Editing a nanobody against a bacterial Fido domain-containing protein

The target, a bacterial Fido domain-containing protein: MRYLTLTEVLELYRCIIEQSGGAFGIPNLGTLESALAQPRMTFGGEELYPTIIEKASALGFTLIKNHPFLDGNKRIGHAAMEVFLVLNGFEISAPMEEQEKIILQVASSAIARDEFTEWLRCHIAPNSI

The starting nanobody, numbered sequentially along its chain: QVQLVESGGGLVQAGGSLRLACIASGRTSRIQGMAWFRQAPGKEREFVAAIRKYKGETYYGESVKGRFTISRDNAKNTVYLQMNRLKPEDTAVYFCAASRLPTVISSLEKLYEFWGQGTQVTVSS

Predicted structure:
């Protein structure tokens, strides 16, 4: 299992802000570190998110909802989730427009984490290289 | 499964220009971005430029901004790097790279899954 590091997420964030604008800033580094730890969380010695799909959902959902960055939390949550999936041999199979729609629904609280996880389960494919 | 072939490298005098091409073949429909990296002898590989399939967005490394232009031929899965006002410091092996990440152009080389063999660019004073 290949997890994103803090350094990797910060580089992605820098690229996103430079490409699409917004204010660069990390007002709460602890919140960012907590979000990056989510895929590895355990309870009673068992992983809370045992599957690649649950880990990706936890990462993306937490980044979007907990707002560790000044701007771009939707964009970084989406990008980090995609990068995590690709590094672990998967990709999101939905068209970009549909992906952007679901990310907005997460951000607006129109869907809960379980609903987001199920959407991802239905729209994931192996990297068949 | 995806193959990248660079061309257009060579020897050029300082102040001159070169145009590199990178032709992608194989299962290219999943490619969402292409980039150029370069590596001078004894140095780490350096990001040069990237172009995103979605909306044609471009991004440049600081050392080449304003001198180099990346472009894409949508019909041919070919990416070009126009290099103007070349300096001896631009001497390097130039590598084409491709990624399936649709939401971000990245200067992080580890996010590029496919790599060409490289083409040598030598700029003499």
């Amino acid at each position: 299992m290949r997890y994103l590091t803090l350094t990797e997420v910060l580089e992605l964030y820098r690229c996103i802000i430079e490409q699409s604008g917004g204010a660069f800033g990390i007002p709460n580094l602890g919140t960012l570190e907590s979000a990056l730890a989510q895929p590895r969380m355990t309870f009673g010695g068992e992983e809370l998110y045992p599957t690649i799909i649950e880990k990706a959902s936890a990462l993306g959902f937490t980044l979007i909802k907990n707002h560790p960055f000044l701007d771009g939390n939707k964009r970084i949550g989406h990008a980090a989730m995609e990068v995590f999936l690709v590094l672990n041999g998967f990709e999101i199979s939905a068209p970009m427009e549909e992906q952007e729609k679901i990310i907005l629904q997460v951000a607006s609280s129109a869907i809960a984490r379980d609903e987001f996880t199920e959407w991802l389960r239905c729209h994931i494919a192996p990297n068949s290289i | 499964q995806v193959q990248l072939v660079e061309s257009g490298g060579g020897l050029v005098q300082a102040g001159g220009s070169l145009r590199l091409a990178c032709i992608a073949s194989g299962r290219t429909s999943r490619i969402q971005g292409m980039a150029w990296f370069r590596q001078a002898p004894g140095k780490e590989r350096e990001f040069v430029a990237a172009i995103r399939k979605y909306k044609g967005e471009t991004y440049y490394g600081e050392s080449v901004k304003g001198r180099f232009t990346i472009s894409r031929d949508n019909a041919k899965n070919t990416v070009y790097l126009q290099m103007n006002r070349l300096k001896p410091e631009d001497t390097a092996v130039y590598f084409c790279a491709a990624s399936r990440l649709p939401t971000v152009i990245s200067s992080l080389e580890k996010l590029y899954e496919f790599w060409g063999q490289g083409t040598q660019v030598t700029v003499s004073s």

Every structure and outcome here came from computational prediction, and no binding was measured.

The first round made Arg100Ile + Glu113Lys in the nanobody's CDR3, where Arg100 lay against the target's Asn127 and Glu113 grazed its Val86. The pair was predicted to boost binding and became the incumbent. Ile100 only brushed Asn127, but Lys113 reached the target's Ile129, and the binder's Tyr59 settled against target Cys15. Replacing an acid with a base may have suited this largely acidic surface, though the two edits could not be separated.

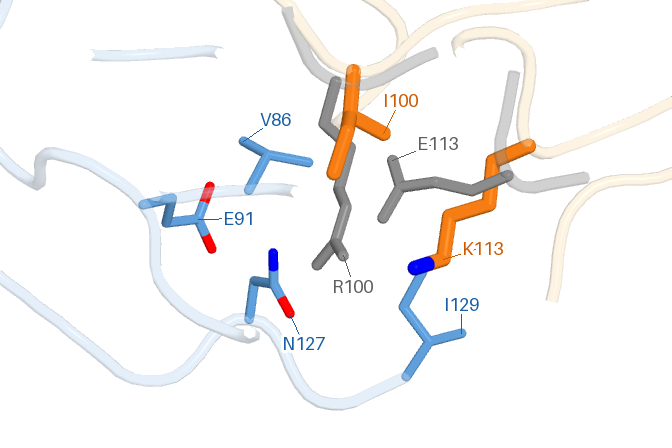
Arg100Ile + Glu113Lys near target Val86, Glu91, Asn127 and Ile129, with old side chains gray, new ones orange and target residues blue. Here and below, any dashes link polar atoms that lie close in one sampled model; the discussion ignores those that don't recur across predictions.

Round two tried Arg52Ser + Lys110Asp. Arg52, in CDR2, skimmed the target's Gln19 and Met96, while Lys110 formed a salt bridge with target Glu8 close to the like charge of Arg2. Predicted binding was essentially unchanged, and the incumbent stayed. Ser52 made no lasting contact, and Asp110 paired with Arg2 while sitting near Glu8. The charge reversal seemed to trade one attraction and one repulsion for their opposites.

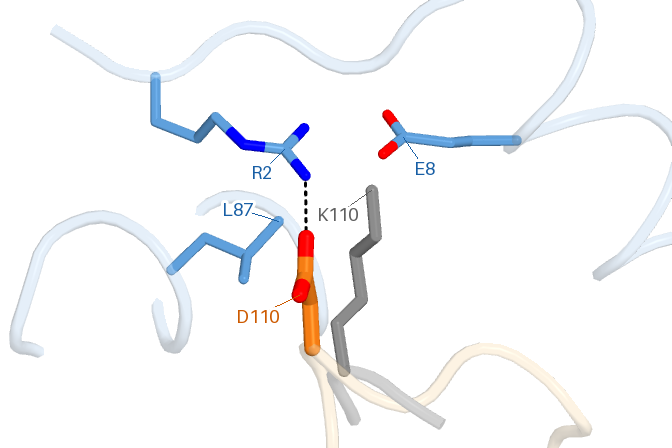
Lys110Asp beside target Arg2, Glu8 and Leu87.

Next came Arg30Asp + Phe114Tyr. Arg30, in CDR1, was salt-bridged to the target's Glu91, and Phe114 rested on its Ile129. The edits made no appreciable difference to predicted binding and were dropped. Neither new residue held a contact with the target, which suggested that these two interactions contributed little.

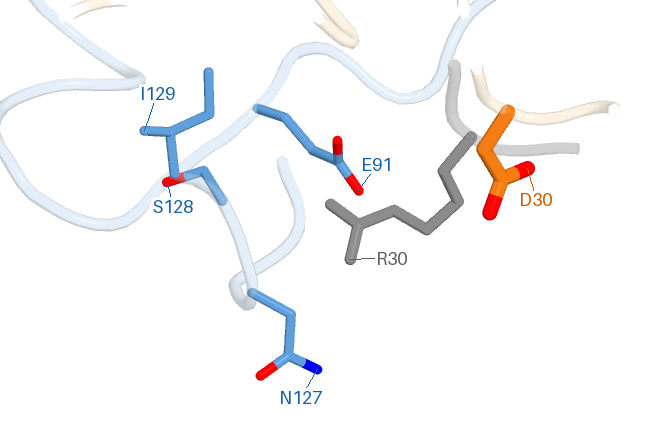
Arg30Asp near target Glu91, Asn127 and Ile129.

Round four made a single edit, Thr103Ser. This CDR3 threonine sat against the target's His78, Ala79, Glu82 and Met96, and hydrogen-bonded to Glu82 through both backbone and side chain. The serine was predicted to boost binding and was kept. It preserved the bonding to Glu82 and still touched His78 and Met96, while the neighbouring binder residue, Val104, gained contact with target Leu12. Shedding a methyl group while keeping the hydroxyl probably let the loop seat more comfortably.

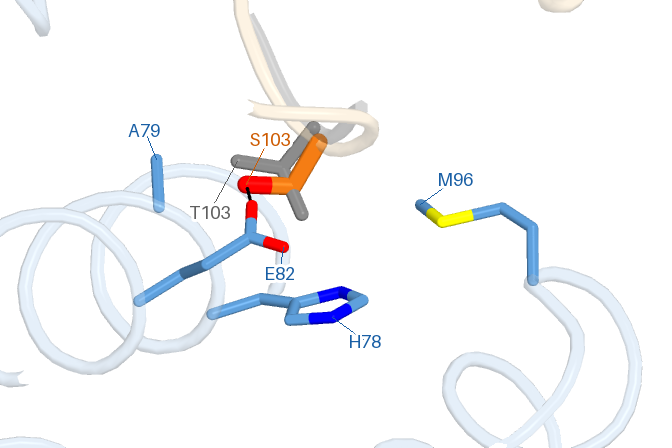
Thr103Ser among target His78, Ala79, Glu82 and Met96.

In round five, Arg30Ile + Ser103Val replaced the arginine paired with target Glu91 and the serine bonded to target Glu82. The prediction was for greatly diminished binding, so the incumbent stood. Ile30 made no steady contact, and Val103 merely grazed target Ala79, with even the backbone hydrogen bond gone. The binder's Lys65 also lost a salt bridge to target Glu18. Since Arg30 had seemed dispensable earlier, the likelier cause was valine, which is branched and has no hydroxyl to offer a carboxylate.

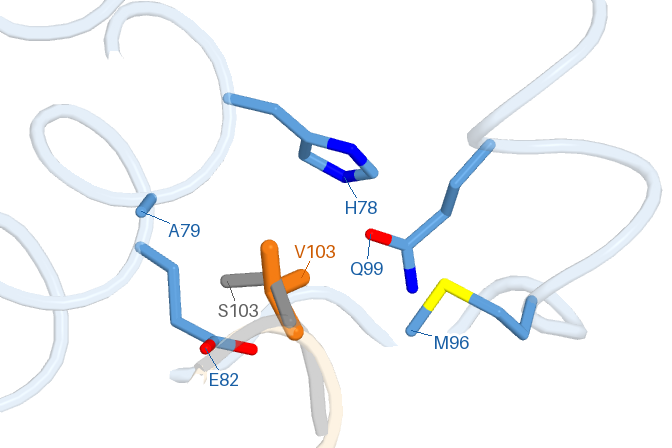
Ser103Val with target His78, Ala79, Glu82 and Met96.

Round six brought Met34Thr + Leu101Ile. Met34 had no regular contact with the target, whereas Leu101 lay across its Glu82, Val83 and Val86. Together they were predicted to boost binding, and both were carried forward. Thr34 stayed off the target and Ile101 touched the same three residues, so the contacts did not explain the gain.

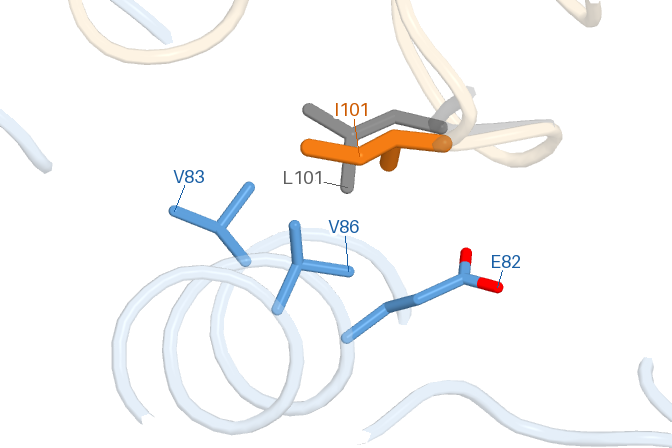
Leu101Ile against target Glu82, Val83 and Val86.

Tyr54Asn + Ile101Phe followed. Tyr54, in CDR2, leaned on the target's Met96 and Glu100 and hydrogen-bonded to the latter, and Ile101 covered target Glu82, Val83 and Val86. This design was predicted to diminish binding sharply and was discarded. The nanobody could not be placed reliably on the target, so no new contacts could be read. Phenylalanine may have been too bulky for that helix face, asparagine too short to replace the tyrosine, or both.

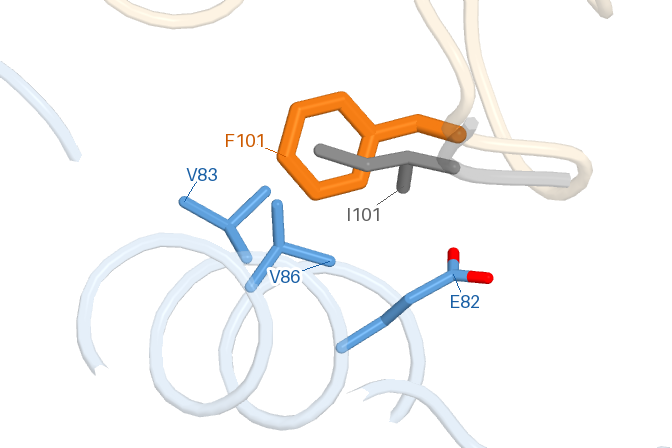
Ile101Phe with target Glu82, Val83 and Val86.

Round eight tested Ile100Ser + Ile101Thr. By then Ile100 rested on the target's Val86 and Asn127, next to Ile101 on its Glu82, Val83 and Val86. Binding was predicted to diminish greatly, and both isoleucines stayed. Ser100 found a hydrogen bond to target Glu91 but gave up its former contacts, and Thr101 lost Val83. One new polar bond apparently could not repay the loss of hydrophobic cover over the two valines.

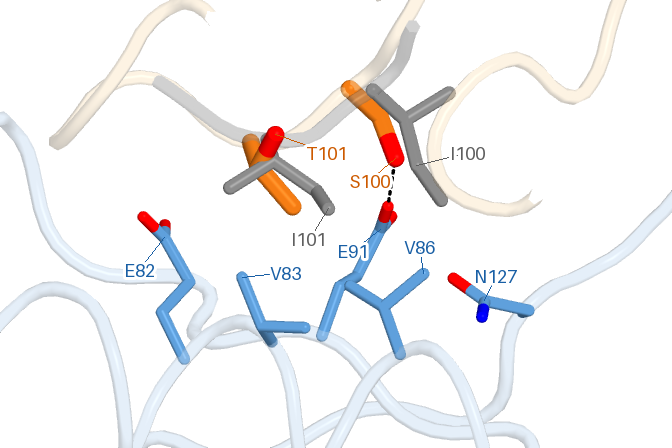
Ile100Ser + Ile101Thr near target Glu82, Val83, Val86, Glu91 and Asn127.

Round nine introduced Ile105Val + Lys110Glu. Ile105 only brushed the target's Cys15, and Lys110 sat near the like charge of its Arg2, no longer bridging to Glu8. The combination was predicted to boost binding and became the incumbent. Val105 made a backbone hydrogen bond to target Gln19. Glu110 formed a salt bridge with Arg2 and lay against target Leu87, although it remained near Glu8. Glutamate's extra methylene might explain why it reached Leu87 where aspartate had not, but the valine may share the credit.

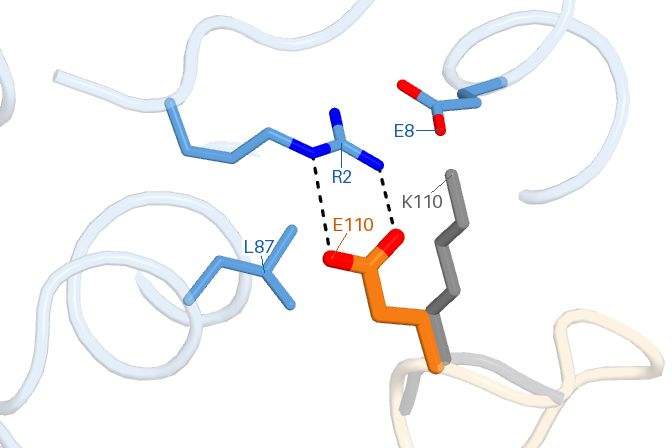
Lys110Glu between target Arg2, Glu8 and Leu87.

The tenth round made Ser103Thr + Ser106Thr. Ser103 touched the target's His78 and bonded to its Glu82, while Ser106 skimmed target Glu11, Leu12 and Cys15. The two threonines were predicted to diminish binding and were not kept. Thr103 added contact with Ala79 and Met96 but lost the backbone bond to Glu82, and Thr106 met Leu12 as the binder's Val104 left it. This agreed with round four, suggesting that a close approach to Glu82 mattered more than extra surface.

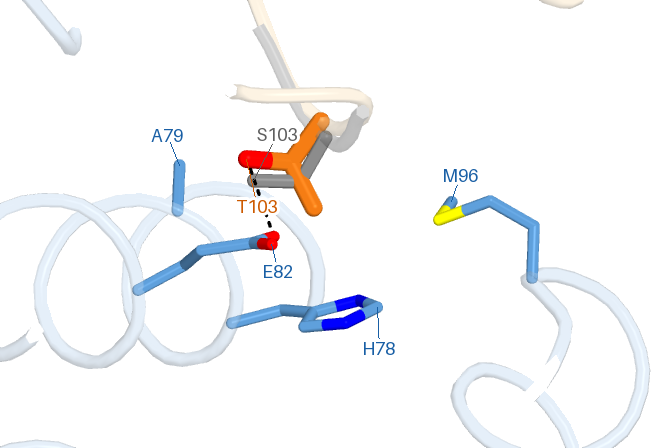
Ser103Thr among target His78, Ala79, Glu82 and Met96.

Round eleven combined Lys55Thr + Leu111Gly. Lys55 had only a glancing contact with the target's Glu100, and Leu111 sat on its Val83. Predicted binding diminished steeply, leaving the incumbent in place. Neither replacement held on to the target, and the binder's Tyr59 and Val104 lost contacts with target Glu11 and Leu12, respectively. Glycine was the likelier cause, since it removed a hydrophobic side chain and may have loosened CDR3.

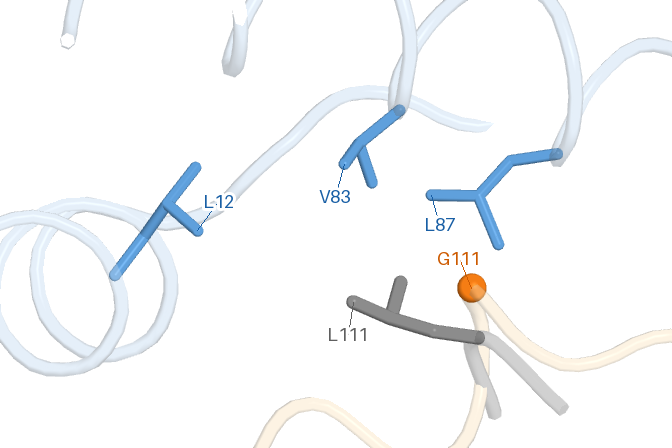
Leu111Gly with target Leu12, Val83 and Leu87.

Round twelve paired Arg30Lys + Ser103Gly. Arg30 bridged to the target's Glu91 and hydrogen-bonded to the backbone of its Ile129, and Ser103 held its usual place at target His78 and Glu82. The edits were predicted to diminish binding severely and were set aside. Lys30 kept the salt bridge but not the backbone bond, while Gly103 kept only its backbone bond to Glu82. Smallness alone therefore seemed insufficient at 103, where the hydroxyl was probably needed too.

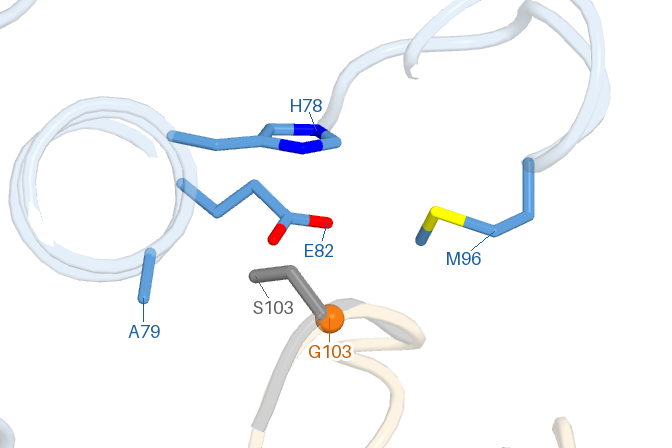
Ser103Gly beside target His78, Ala79, Glu82 and Met96.

Arg52His + Tyr54Arg came in round thirteen. Arg52 grazed the target's Gln19, Met96 and Glu100, and Tyr54 lay along its Met96, Glu97 and Glu100, hydrogen-bonding to the last. Binding was predicted to be much diminished, and the incumbent was retained. His52 had no stable contact, and Arg54 scarcely reached Met96. As Arg52 had been replaced before at no evident cost, the missing tyrosine was the more plausible explanation.

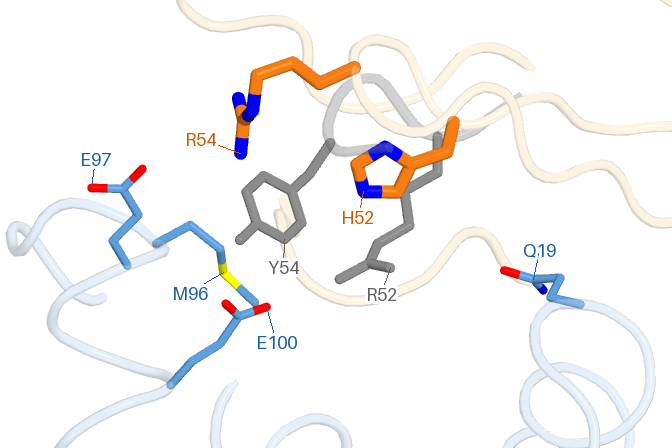
Arg52His + Tyr54Arg near target Gln19, Met96, Glu97 and Glu100.

Round fourteen tried Ser99Thr, at a CDR3 position with no persistent target contact. It left predicted binding about where it was and was not adopted. Thr99 also stayed clear of the target, as might be expected of a conservative edit outside the interface.

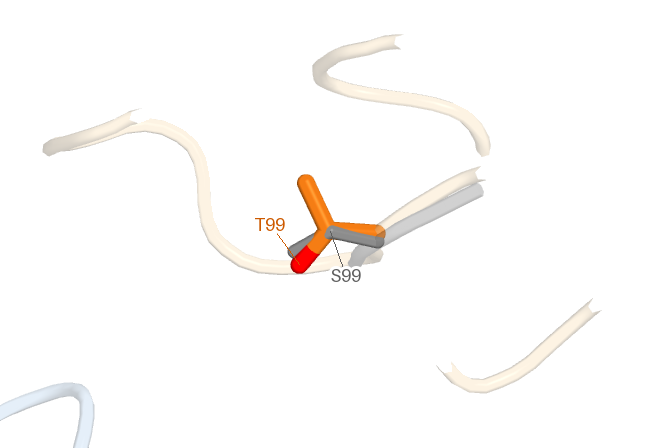
Ser99Thr, with no target residue close enough to be drawn.

In round fifteen the edits were Tyr54Val + Glu110Trp. Tyr54 spanned the target's Met96, Glu97 and Glu100, while Glu110 paired with its Arg2 and touched Leu87, near Glu8. A large drop in binding was predicted, and neither edit was kept. Trp110 touched target Leu4, Glu8 and Val83 and hydrogen-bonded to Glu11, but the salt bridge was gone. Val54 lost the target altogether, and the binder's Tyr59 came away from Glu11, Cys15 and Glu18. The indole's new contacts apparently did not offset these losses, and its bulk may have caused some of them.

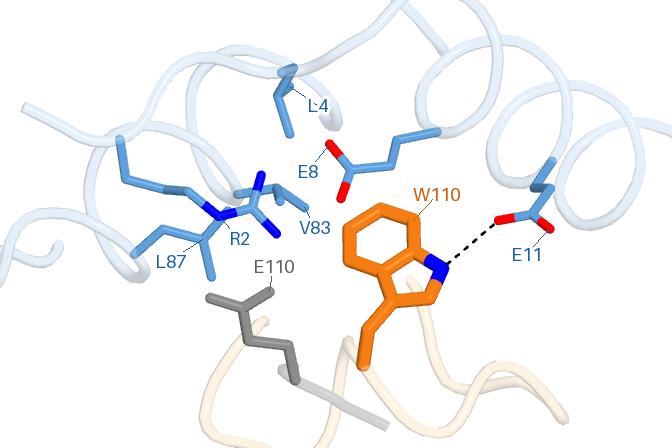
Glu110Trp among target Arg2, Leu4, Glu8, Glu11, Val83 and Leu87.

Round sixteen made Tyr54Arg + Leu111Gly, replacing the ring over target Met96, Glu97 and Glu100 and the leucine on target Val83. This was predicted to diminish binding heavily, so the incumbent remained. Arg54 this time touched Met96 and formed salt bridges with both glutamates, while Gly111 made no contact. Each edit had appeared in an earlier, much poorer design, so the blame could not be assigned, but complementary charge did not rescue the pair.

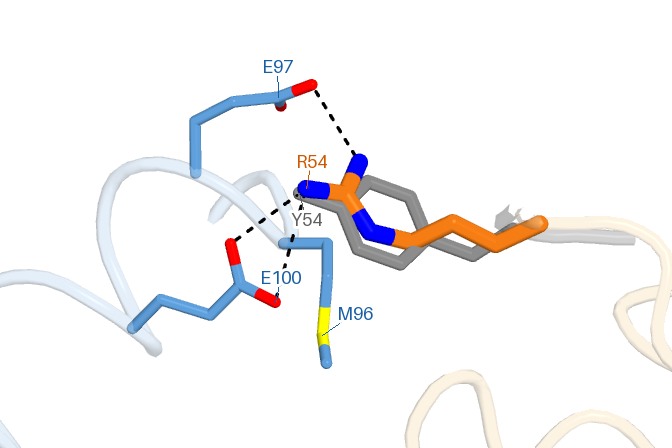
Tyr54Arg with target Met96, Glu97 and Glu100.

Round seventeen tested Glu57Ser + Pro102Ala. Glu57, in CDR2, lay against the target's Gln19, and Pro102 against its Glu82 and Met96. The edits were predicted to boost binding and were kept. Ser57 only brushed Gln19, while Ala102 retained Met96 and added a backbone hydrogen bond to Glu82. The binder's Leu111 also gained contact with target Leu87. Unlike proline, alanine has an amide hydrogen to donate, which plausibly helped, though removing an acid at 57 may have helped too.

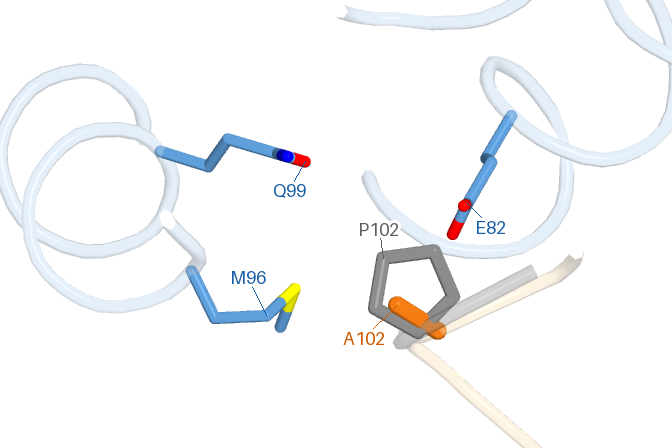
Pro102Ala beside target Glu82, Met96 and Gln99.

That design was the best overall, with a confidently modelled interface and a large predicted boost in binding over the start. It carried Met34Thr + Glu57Ser + Arg100Ile + Leu101Ile + Pro102Ala + Thr103Ser + Ile105Val + Lys110Glu + Glu113Lys.

Its sequence: QVQLVESGGGLVQAGGSLRLACIASGRTSRIQGTAWFRQAPGKEREFVAAIRKYKGSTYYGESVKGRFTISRDNAKNTVYLQMNRLKPEDTAVYFCAASIIASVVSSLEELYKFWGQGTQVTVSS

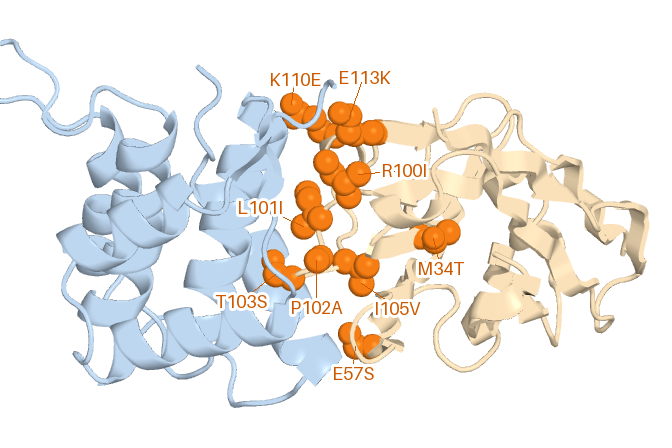
The final complex, with the target pale blue, the binder pale orange and side chains that differ from the start as orange spheres.

The predictions favored a CDR3 that gripped the target's Glu82 through the backbone at binder positions 102 and 103 and a serine hydroxyl at 103. Around that polar anchor they favored aliphatic side chains, with isoleucines at 100 and 101 and leucine at 111 covering target Val83, Val86 and Leu87. In CDR2 they favored tyrosine at 54, lying over target Met96 and bonding to Glu100, and at binder position 110 a glutamate reaching target Arg2 and Leu87. The salt bridge from binder Arg30 seemed to matter less.

Designs fared worse in the predictions when they carried branched residues or glycine at 103, small polar residues at 100 and 101, phenylalanine at 101, tryptophan at 110, glycine at 111 or any tested replacement for Tyr54. Most of those edits came in pairs, so the best isolated evidence was the preference for serine over threonine at 103.